The surface this nanobody covered was a patchwork: a largely nonpolar stretch of helix, bordered by strands and loops carrying charged, polar and aromatic side chains. It belonged to a LexA repressor DNA-binding domain-containing protein from Bacteria candidate phyla.

The target sequence was: MKQQTNKNNYWNEPIMKDGLLVEISPVDWQTLTALAAYINEQGKCSPSLEDLCAVLGLADIASVSKRLSKLEKKTFEGLPVVTINRSKKLNNKGVWVYSNNKYQLHPAILTIFSLSLARKSHQTSRGD

The starting nanobody, numbered sequentially rather than by an antibody scheme, was: EVQLQESGGGLVQAGGSLRLSCAASGSISSNSIMGWYRQAPGKQREVVAVILSDGTALYVDSVKGRFTISRDNAKNTVYLQMNSLKPEDTAVYYCNVKHLGSGGTEEWGKGTLVTVSS

Predicted structure:
Amino acid sequence: MKQQTNKNNYWNEPIMKDGLLVEISPVDWQTLTALAAYINEQGKCSPSLEDLCAVLGLADIASVSKRLSKLEKKTFEGLPVVTINRSKKLNNKGVWVYSNNKYQLHPAILTIFSLSLARKSHQTSRGD
Amino acid sequence: EVQLQESGGGLVQAGGSLRLSCAASGSISSNSIMGWYRQAPGKQREVVAVILSDGTALYVDSVKGRFTISRDNAKNTVYLQMNSLKPEDTAVYYCNVKHLGSGGTEEWGKGTLVTVSS
């Protein structure tokens, strides 16, 4: 059915028609929501593991890392639910250390949270 | 009101290449997701690749390493370079634009047929 009887409001189709809630567990959704609190308009964010630990109320960073590792193995409609880019940088002592992970949310999940971002249109955004 | 115009479909032998283009008439928001979807006979439409306005590309596993999505924001055009084509890639390919920040509106193209012969 390609008639737009539902008027371009596609945000709910992943939930209503495509099984997003079947594929994403409550724990996964909690983790995605914590990431979404930091996203820009492109669905990207780079909170520290410590930031996520605090937001999620977890006891340690290892618990956050375990959640993220499980989450990034999940797909929806063939695309990763979240893409995590892990990188290193040289510190001022010449030692390689990990930078904050860079996250990209799945387009369908980004779309759900973009309704919230749209409601913030009176605020200047510096996302890119 | 945005209209999408696909081009570049056709018949190609397995192992060959095609480049699809989709130009949008009118304004596309700076916060948009453009993408290519496909529908094979008897199957549901599925995503192939999407590209965000900052150039971030996401692919389904079946096309990684073979297909490349790109966009030219100045021309409001999205491309799909399809290499190492297989008969399984035979489908109608649709262009799609999702406009974020306005209740999640989208537009679809009319589709372009890609046939890959063995």
């Amino acid at each position: 059915m390609k008639q737009q009887t539902n008027k371009n409001n596609y945000w709910n189709e992943p939930i209503m028609k495509d099984g997003l809630l079947v594929e994403i567990s409550p724990v996964d959704w909690q983790t995605l929501t914590a990431l979404a609190a930091y996203i820009n308009e492109q669905g990207k964010c780079s909170p520290s593991l410590e930031d996520l630990c605090a937001v999620l109320g977890l006891a340690d960073i290892a618990s956050v890392s375990k959640r993220l590792s499980k989450l990034e193995k999940k797909t929806f409609e063939g695309l990763p639910v979240v893409t995590i880019n892990r990188s290193k940088k040289l510190n001022n002592k010449g030692v390689w250390v990990y930078s904050n992970n860079k996250y990209q949310l799945h387009p369908a999940i980004l779309t759900i949270f973009s309704l919230s971002l749209a409601r913030k249109s009176h605020q200047t955004s510096r996302g890119d | 009101e945005v209209q999408l115009q696909e081009s570049g479909g056709g018949l190609v032998q397995a192992g060959g290449s095609l480049r699809l283009s989709c130009a949008a008439s009118g304004s596309i928001s700076s916060n948009s997701i453009m993408g290519w979807y496909r529908q094979a006979p008897g199957k549901q439409r599925e995503v192939v690749a999407v590209i965000l306005s900052d150039g971030t590309a996401l692919y389904v596993d079946s096309v990684k390493g073979r297909f490349t999505i790109s966009r030219d924001n100045a021309k409001n055009t999205v491309y799909l370079q399809m290499n190492s084509l297989k008969p399984e890639d035979t489908a109608v390919y649709y262009c799609n634009v999702k406009h974020l920040g306005s209740g999640g509106t989208e537009e679809w193209g009319k589709g372009t047929l890609v046939t890959v012969s063995s």

Every structure and effect on binding here was computed from a modelled interface, not measured.

At the outset, the binder's CDR1 met target E41, Q42 and P107, and its CDR2 formed a salt bridge from D54 to target K44. The framework rested near target L79, while CDR3 reached target Y10, L110 and T111. Each trial modified the best design so far, the incumbent.

The first trial, L52Y+G104Q, greatly improved predicted binding and became the incumbent. In CDR2, the leucine had only grazed the target, whereas tyrosine lay against target Q104, P107 and L110 and hydrogen-bonded to the backbone of L105. In CDR3, the binder's new glutamine met target Y10 and bonded to the backbone of T111. Both mutations plausibly filled unused space while satisfying backbone polar groups, so neither could take sole credit.

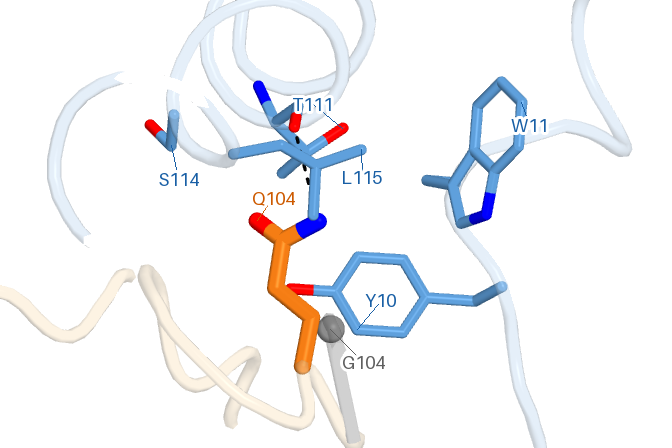
G104Q is shown with the old residue gray, the new one orange, and target residues, including Y10 and T111, blue. The close-ups each come from a single predicted structure, whose polar contacts are dashed; some don't hold up in repeat predictions, and the text doesn't count them.

Trial 2, Y52K, was predicted to be strongly deleterious. The model no longer placed the nanobody reliably. A flexible, charged lysine was probably a poor substitute for a ring resting on target P107 and L110.

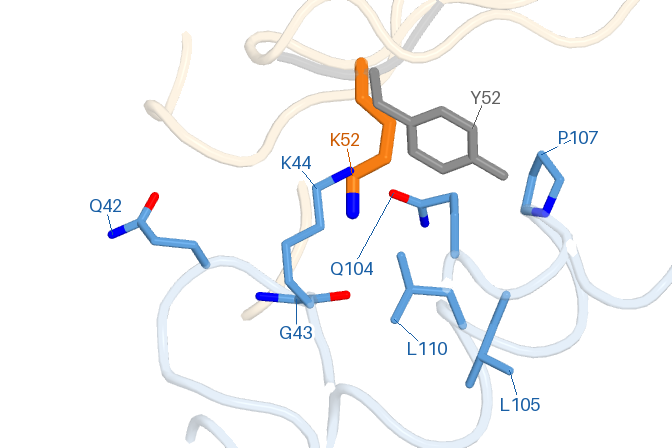
Y52K is overlaid on the earlier pose, near target K44, P107 and L110.

With T56S+T105N, in trial 3, predicted binding was essentially unchanged, and the incumbent stayed. The CDR2 serine gained a hydrogen bond to target K44, while the CDR3 asparagine, like the threonine before it, only brushed the loop around target N8. Elsewhere, binder Q104 lost its contact with target Y10.

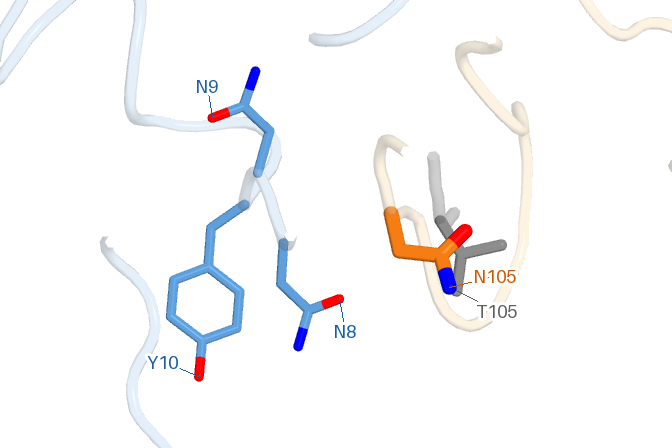
T105N appears beside target N8, N9 and Y10.

Trial 4 tried Y52R, and predicted binding was sharply reduced. No dependable arrangement of the complex emerged. Arginine offered a flat group and hydrogen-bond donors, but its charge presumably suited neither the nonpolar patch nor nearby target K44.

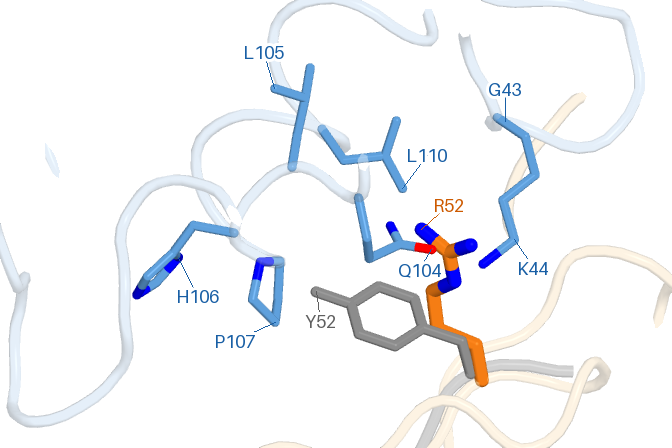
Y52R is overlaid on the earlier pose, near target K44, L105 and P107.

V50W+T105W, the fifth trial, was predicted to be highly deleterious. Binder V50 had sat against target L79 and P107, while binder T105 had hardly made contact. Tryptophan may have overcrowded the valine's space, but with two mutations and no trustworthy pose, the cause stayed uncertain.

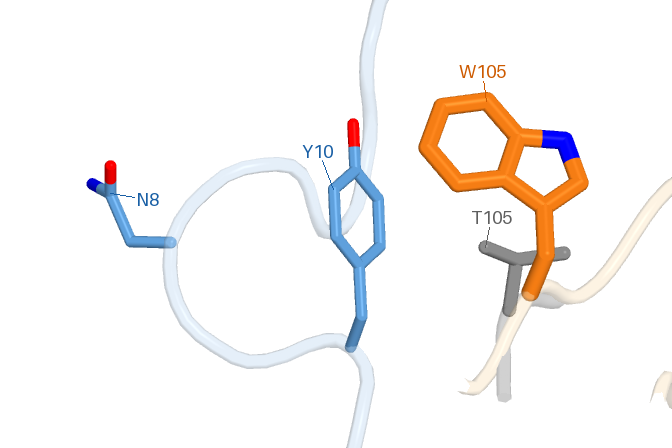
T105W is drawn with target N8 and Y10.

In trial 6, L100I+S102A was predicted to be neutral and was not kept. The CDR3 leucine had spanned target L110, T111 and S114; isoleucine retained only T111, and alanine gave up a faint touch on target A118. A new contact between binder N31 and target E41 may have compensated.

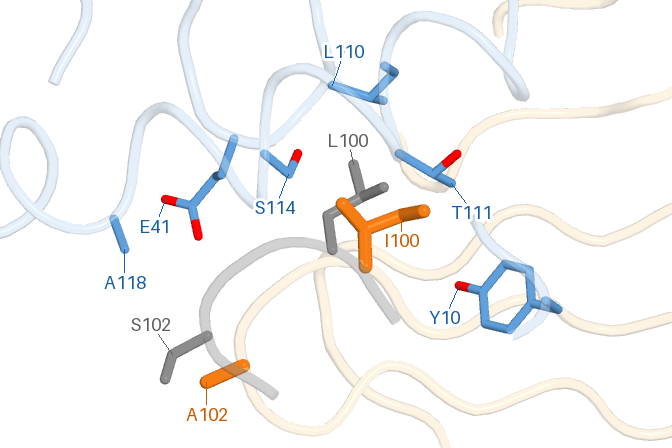
L100I+S102A is shown with target L110, T111, S114 and A118.

Trial 7, L100N+G101E, left predicted binding about the same and the incumbent in place. Asparagine exchanged the leucine's packing for a hydrogen bond to target T111, and glutamate found no lasting partner. Binder S53 gained a bond to target Q42, while some packing on target L110 and Y10 was lost, so polar gains perhaps balanced nonpolar losses.

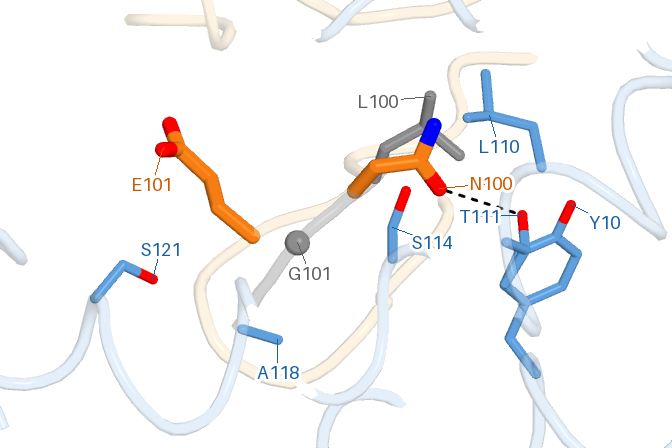
L100N+G101E appears with target L110, T111, S114 and A118.

For L58F, in trial 8, predicted binding was greatly reduced. This CDR2 leucine had merely skimmed target L79 and T83, yet the variant could not be positioned with confidence. Such light contacts did not explain the result, although the rigid ring may have lacked room.

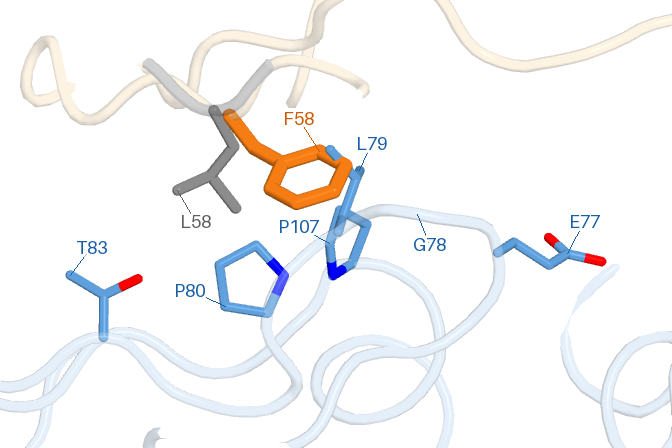
L58F is overlaid on the earlier pose, near target L79, T83 and P107.

The ninth trial, Y52T+G101N, was predicted to be severely deleterious. The binding geometry became uncertain. Threonine was probably too short to reproduce the tyrosine's reach to target L105 and P107, though replacing the flexible CDR3 glycine near target S114 could have contributed.

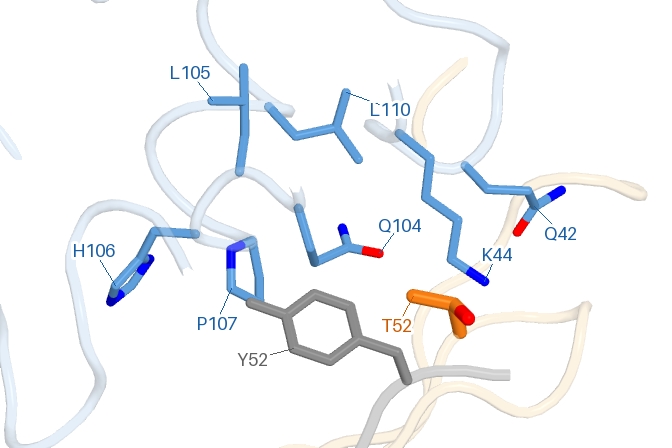
Y52T is drawn with target Q104, L105, P107 and L110.

Trial 10 combined K98L+E106Q, with a neutral predicted effect, so neither was carried forward. Both original CDR3 residues had leaned on target Y10. In a shifted pose, leucine met target P107 and T111 instead, while glutamine only grazed target N8 and N9. A gain on the helix may have offset a loss on the loop.

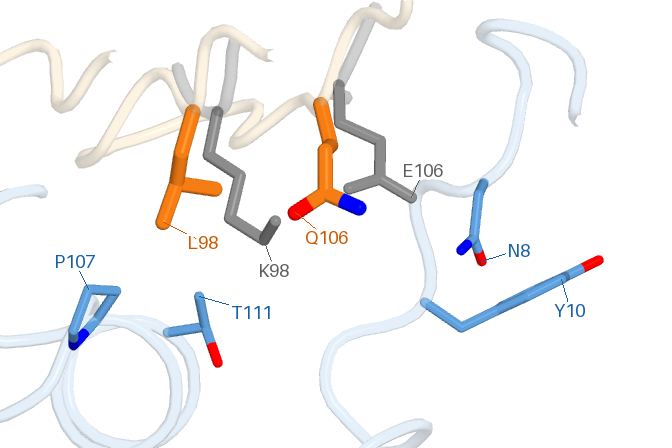
K98L+E106Q is shown with target N8, Y10, P107 and T111.

E106W, in trial 11, was predicted to be neutral, and the incumbent held. The pose shifted, with tryptophan settling against target N9 and the two backbones sharing a hydrogen bond. Binder positions 98, 104 and 106 all lost their packing on target Y10, which suggested an even trade.

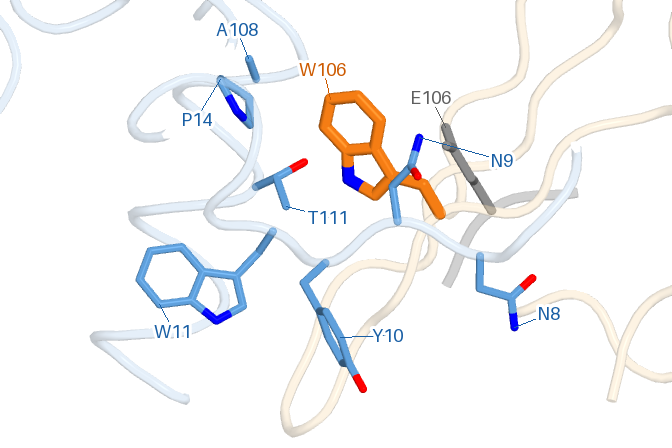
E106W appears beside target N9, Y10 and W11.

Trial 12, K98F, was predicted to be beneficial and became the incumbent. Where lysine had touched target Y10, phenylalanine rested on target W11 and P107, nonpolar partners that likely preferred an uncharged neighbor. The nanobody shifted, giving up some helix contacts. Its framework Y37 now met target Y10 and hydrogen-bonded to W11, and its V47 backbone bonded to target Y10.

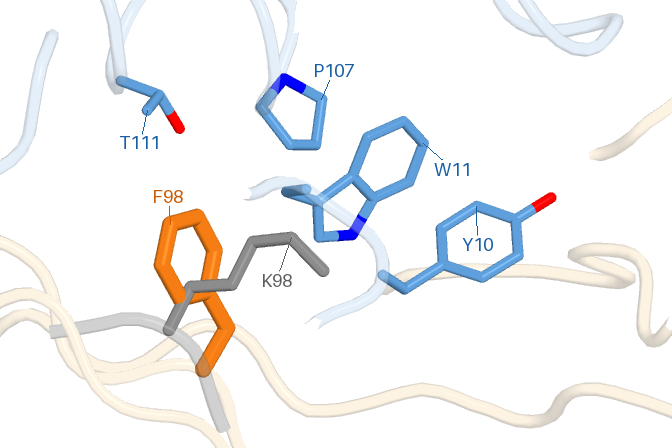
K98F is drawn with target Y10, W11, P107 and T111.

With L100I+E106I, in trial 13, predicted binding was heavily reduced. In the incumbent's new pose, binder E106 had hydrogen-bonded to the backbone of target Y10 and W11, something an isoleucine side chain could not do. Binder position 100 also loosened from target L110, and binder F98 left target P107. Changes at 100 and 106 had been tolerated earlier, so their importance probably depended on the pose.

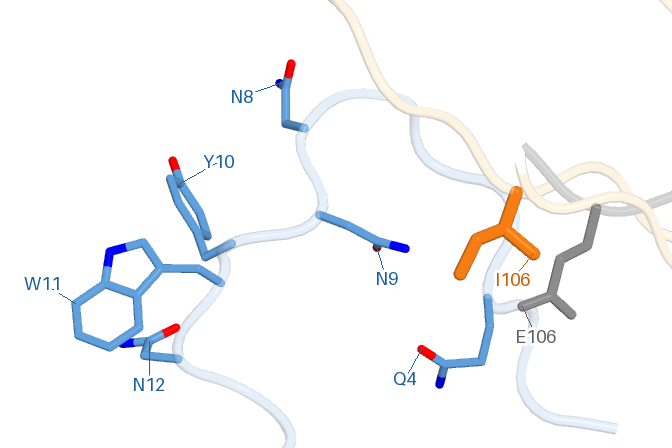
E106I is shown with target N9, Y10, W11 and N12.

Trial 14, F98L+T105D, improved predicted binding and took over as the incumbent. Leucine kept target W11 and exchanged P107 for T111, while aspartate made only glancing contact with target N12. Binder L100 regained target T111 and S114, and binder N31 met target E41. The smaller leucine may have let CDR3 settle against the helix, but the two mutations were not separated.

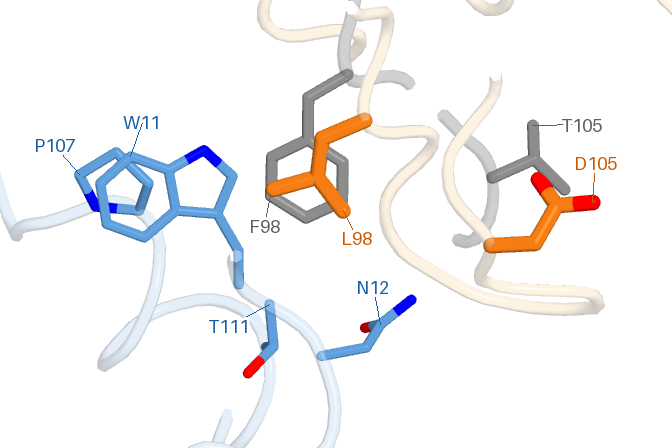
F98L+T105D appears with target W11, N12, P107 and T111.

I33L+Y59M, in trial 15, was predicted to be strongly deleterious. Their own contacts explained little: CDR1 position 33 still lay on target P107, and CDR2 position 59 still skirted target G78 and L79. However, binder V50, Y52 and L98 lost target L79, P107 and T111, respectively, suggesting an indirect disturbance that a new bond from binder Y52 to target Q104 did not repay.

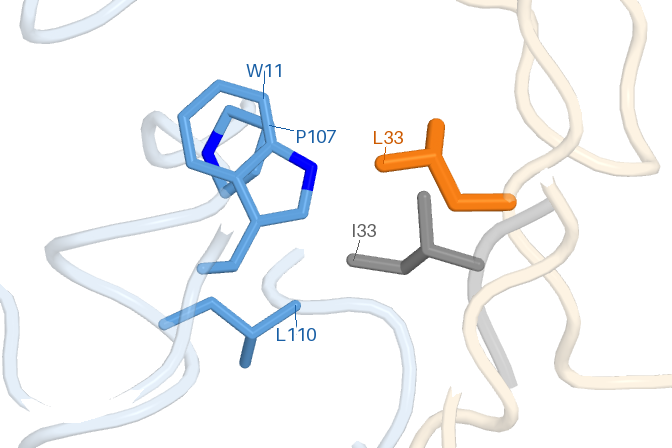
I33L is drawn with target W11, P107 and L110.

The best design overall was therefore that of trial 14, carrying L52Y+K98L+G104Q+T105D, with a confidently modelled interface and predicted binding greatly improved over the start.

Its sequence was: EVQLQESGGGLVQAGGSLRLSCAASGSISSNSIMGWYRQAPGKQREVVAVIYSDGTALYVDSVKGRFTISRDNAKNTVYLQMNSLKPEDTAVYYCNVLHLGSGQDEEWGKGTLVTVSS

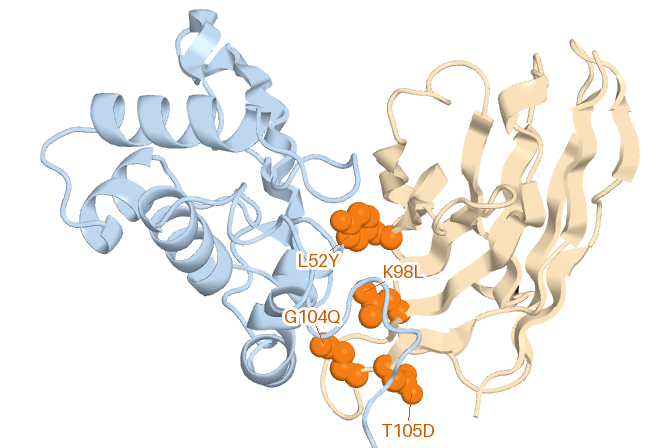
The final complex is shown with the target pale blue, the binder pale orange, and side chains differing from the start as orange spheres.

So what did this target want from a binder? The predictions favored tyrosine at binder position 52, covering target P107 while bonding to the L105 backbone, and a hydrophobic residue at 98 against target W11. Along the helix, the favored design used binder L100 for packing and binder Q104 for hydrogen bonds. Binder E106 and framework Y37 and V47 held the target loop around Y10 and W11, while polar binder residues S53, D54 and T56 engaged target Q42 and K44.

The predictions argued against a positive charge at binder position 52 and phenylalanine at 58. Less certainly, because these came in pairs, they disfavored threonine at 52, tryptophan at 50, I33L+Y59M, and isoleucines at 100 and 106 once the glutamate had engaged the target's backbone.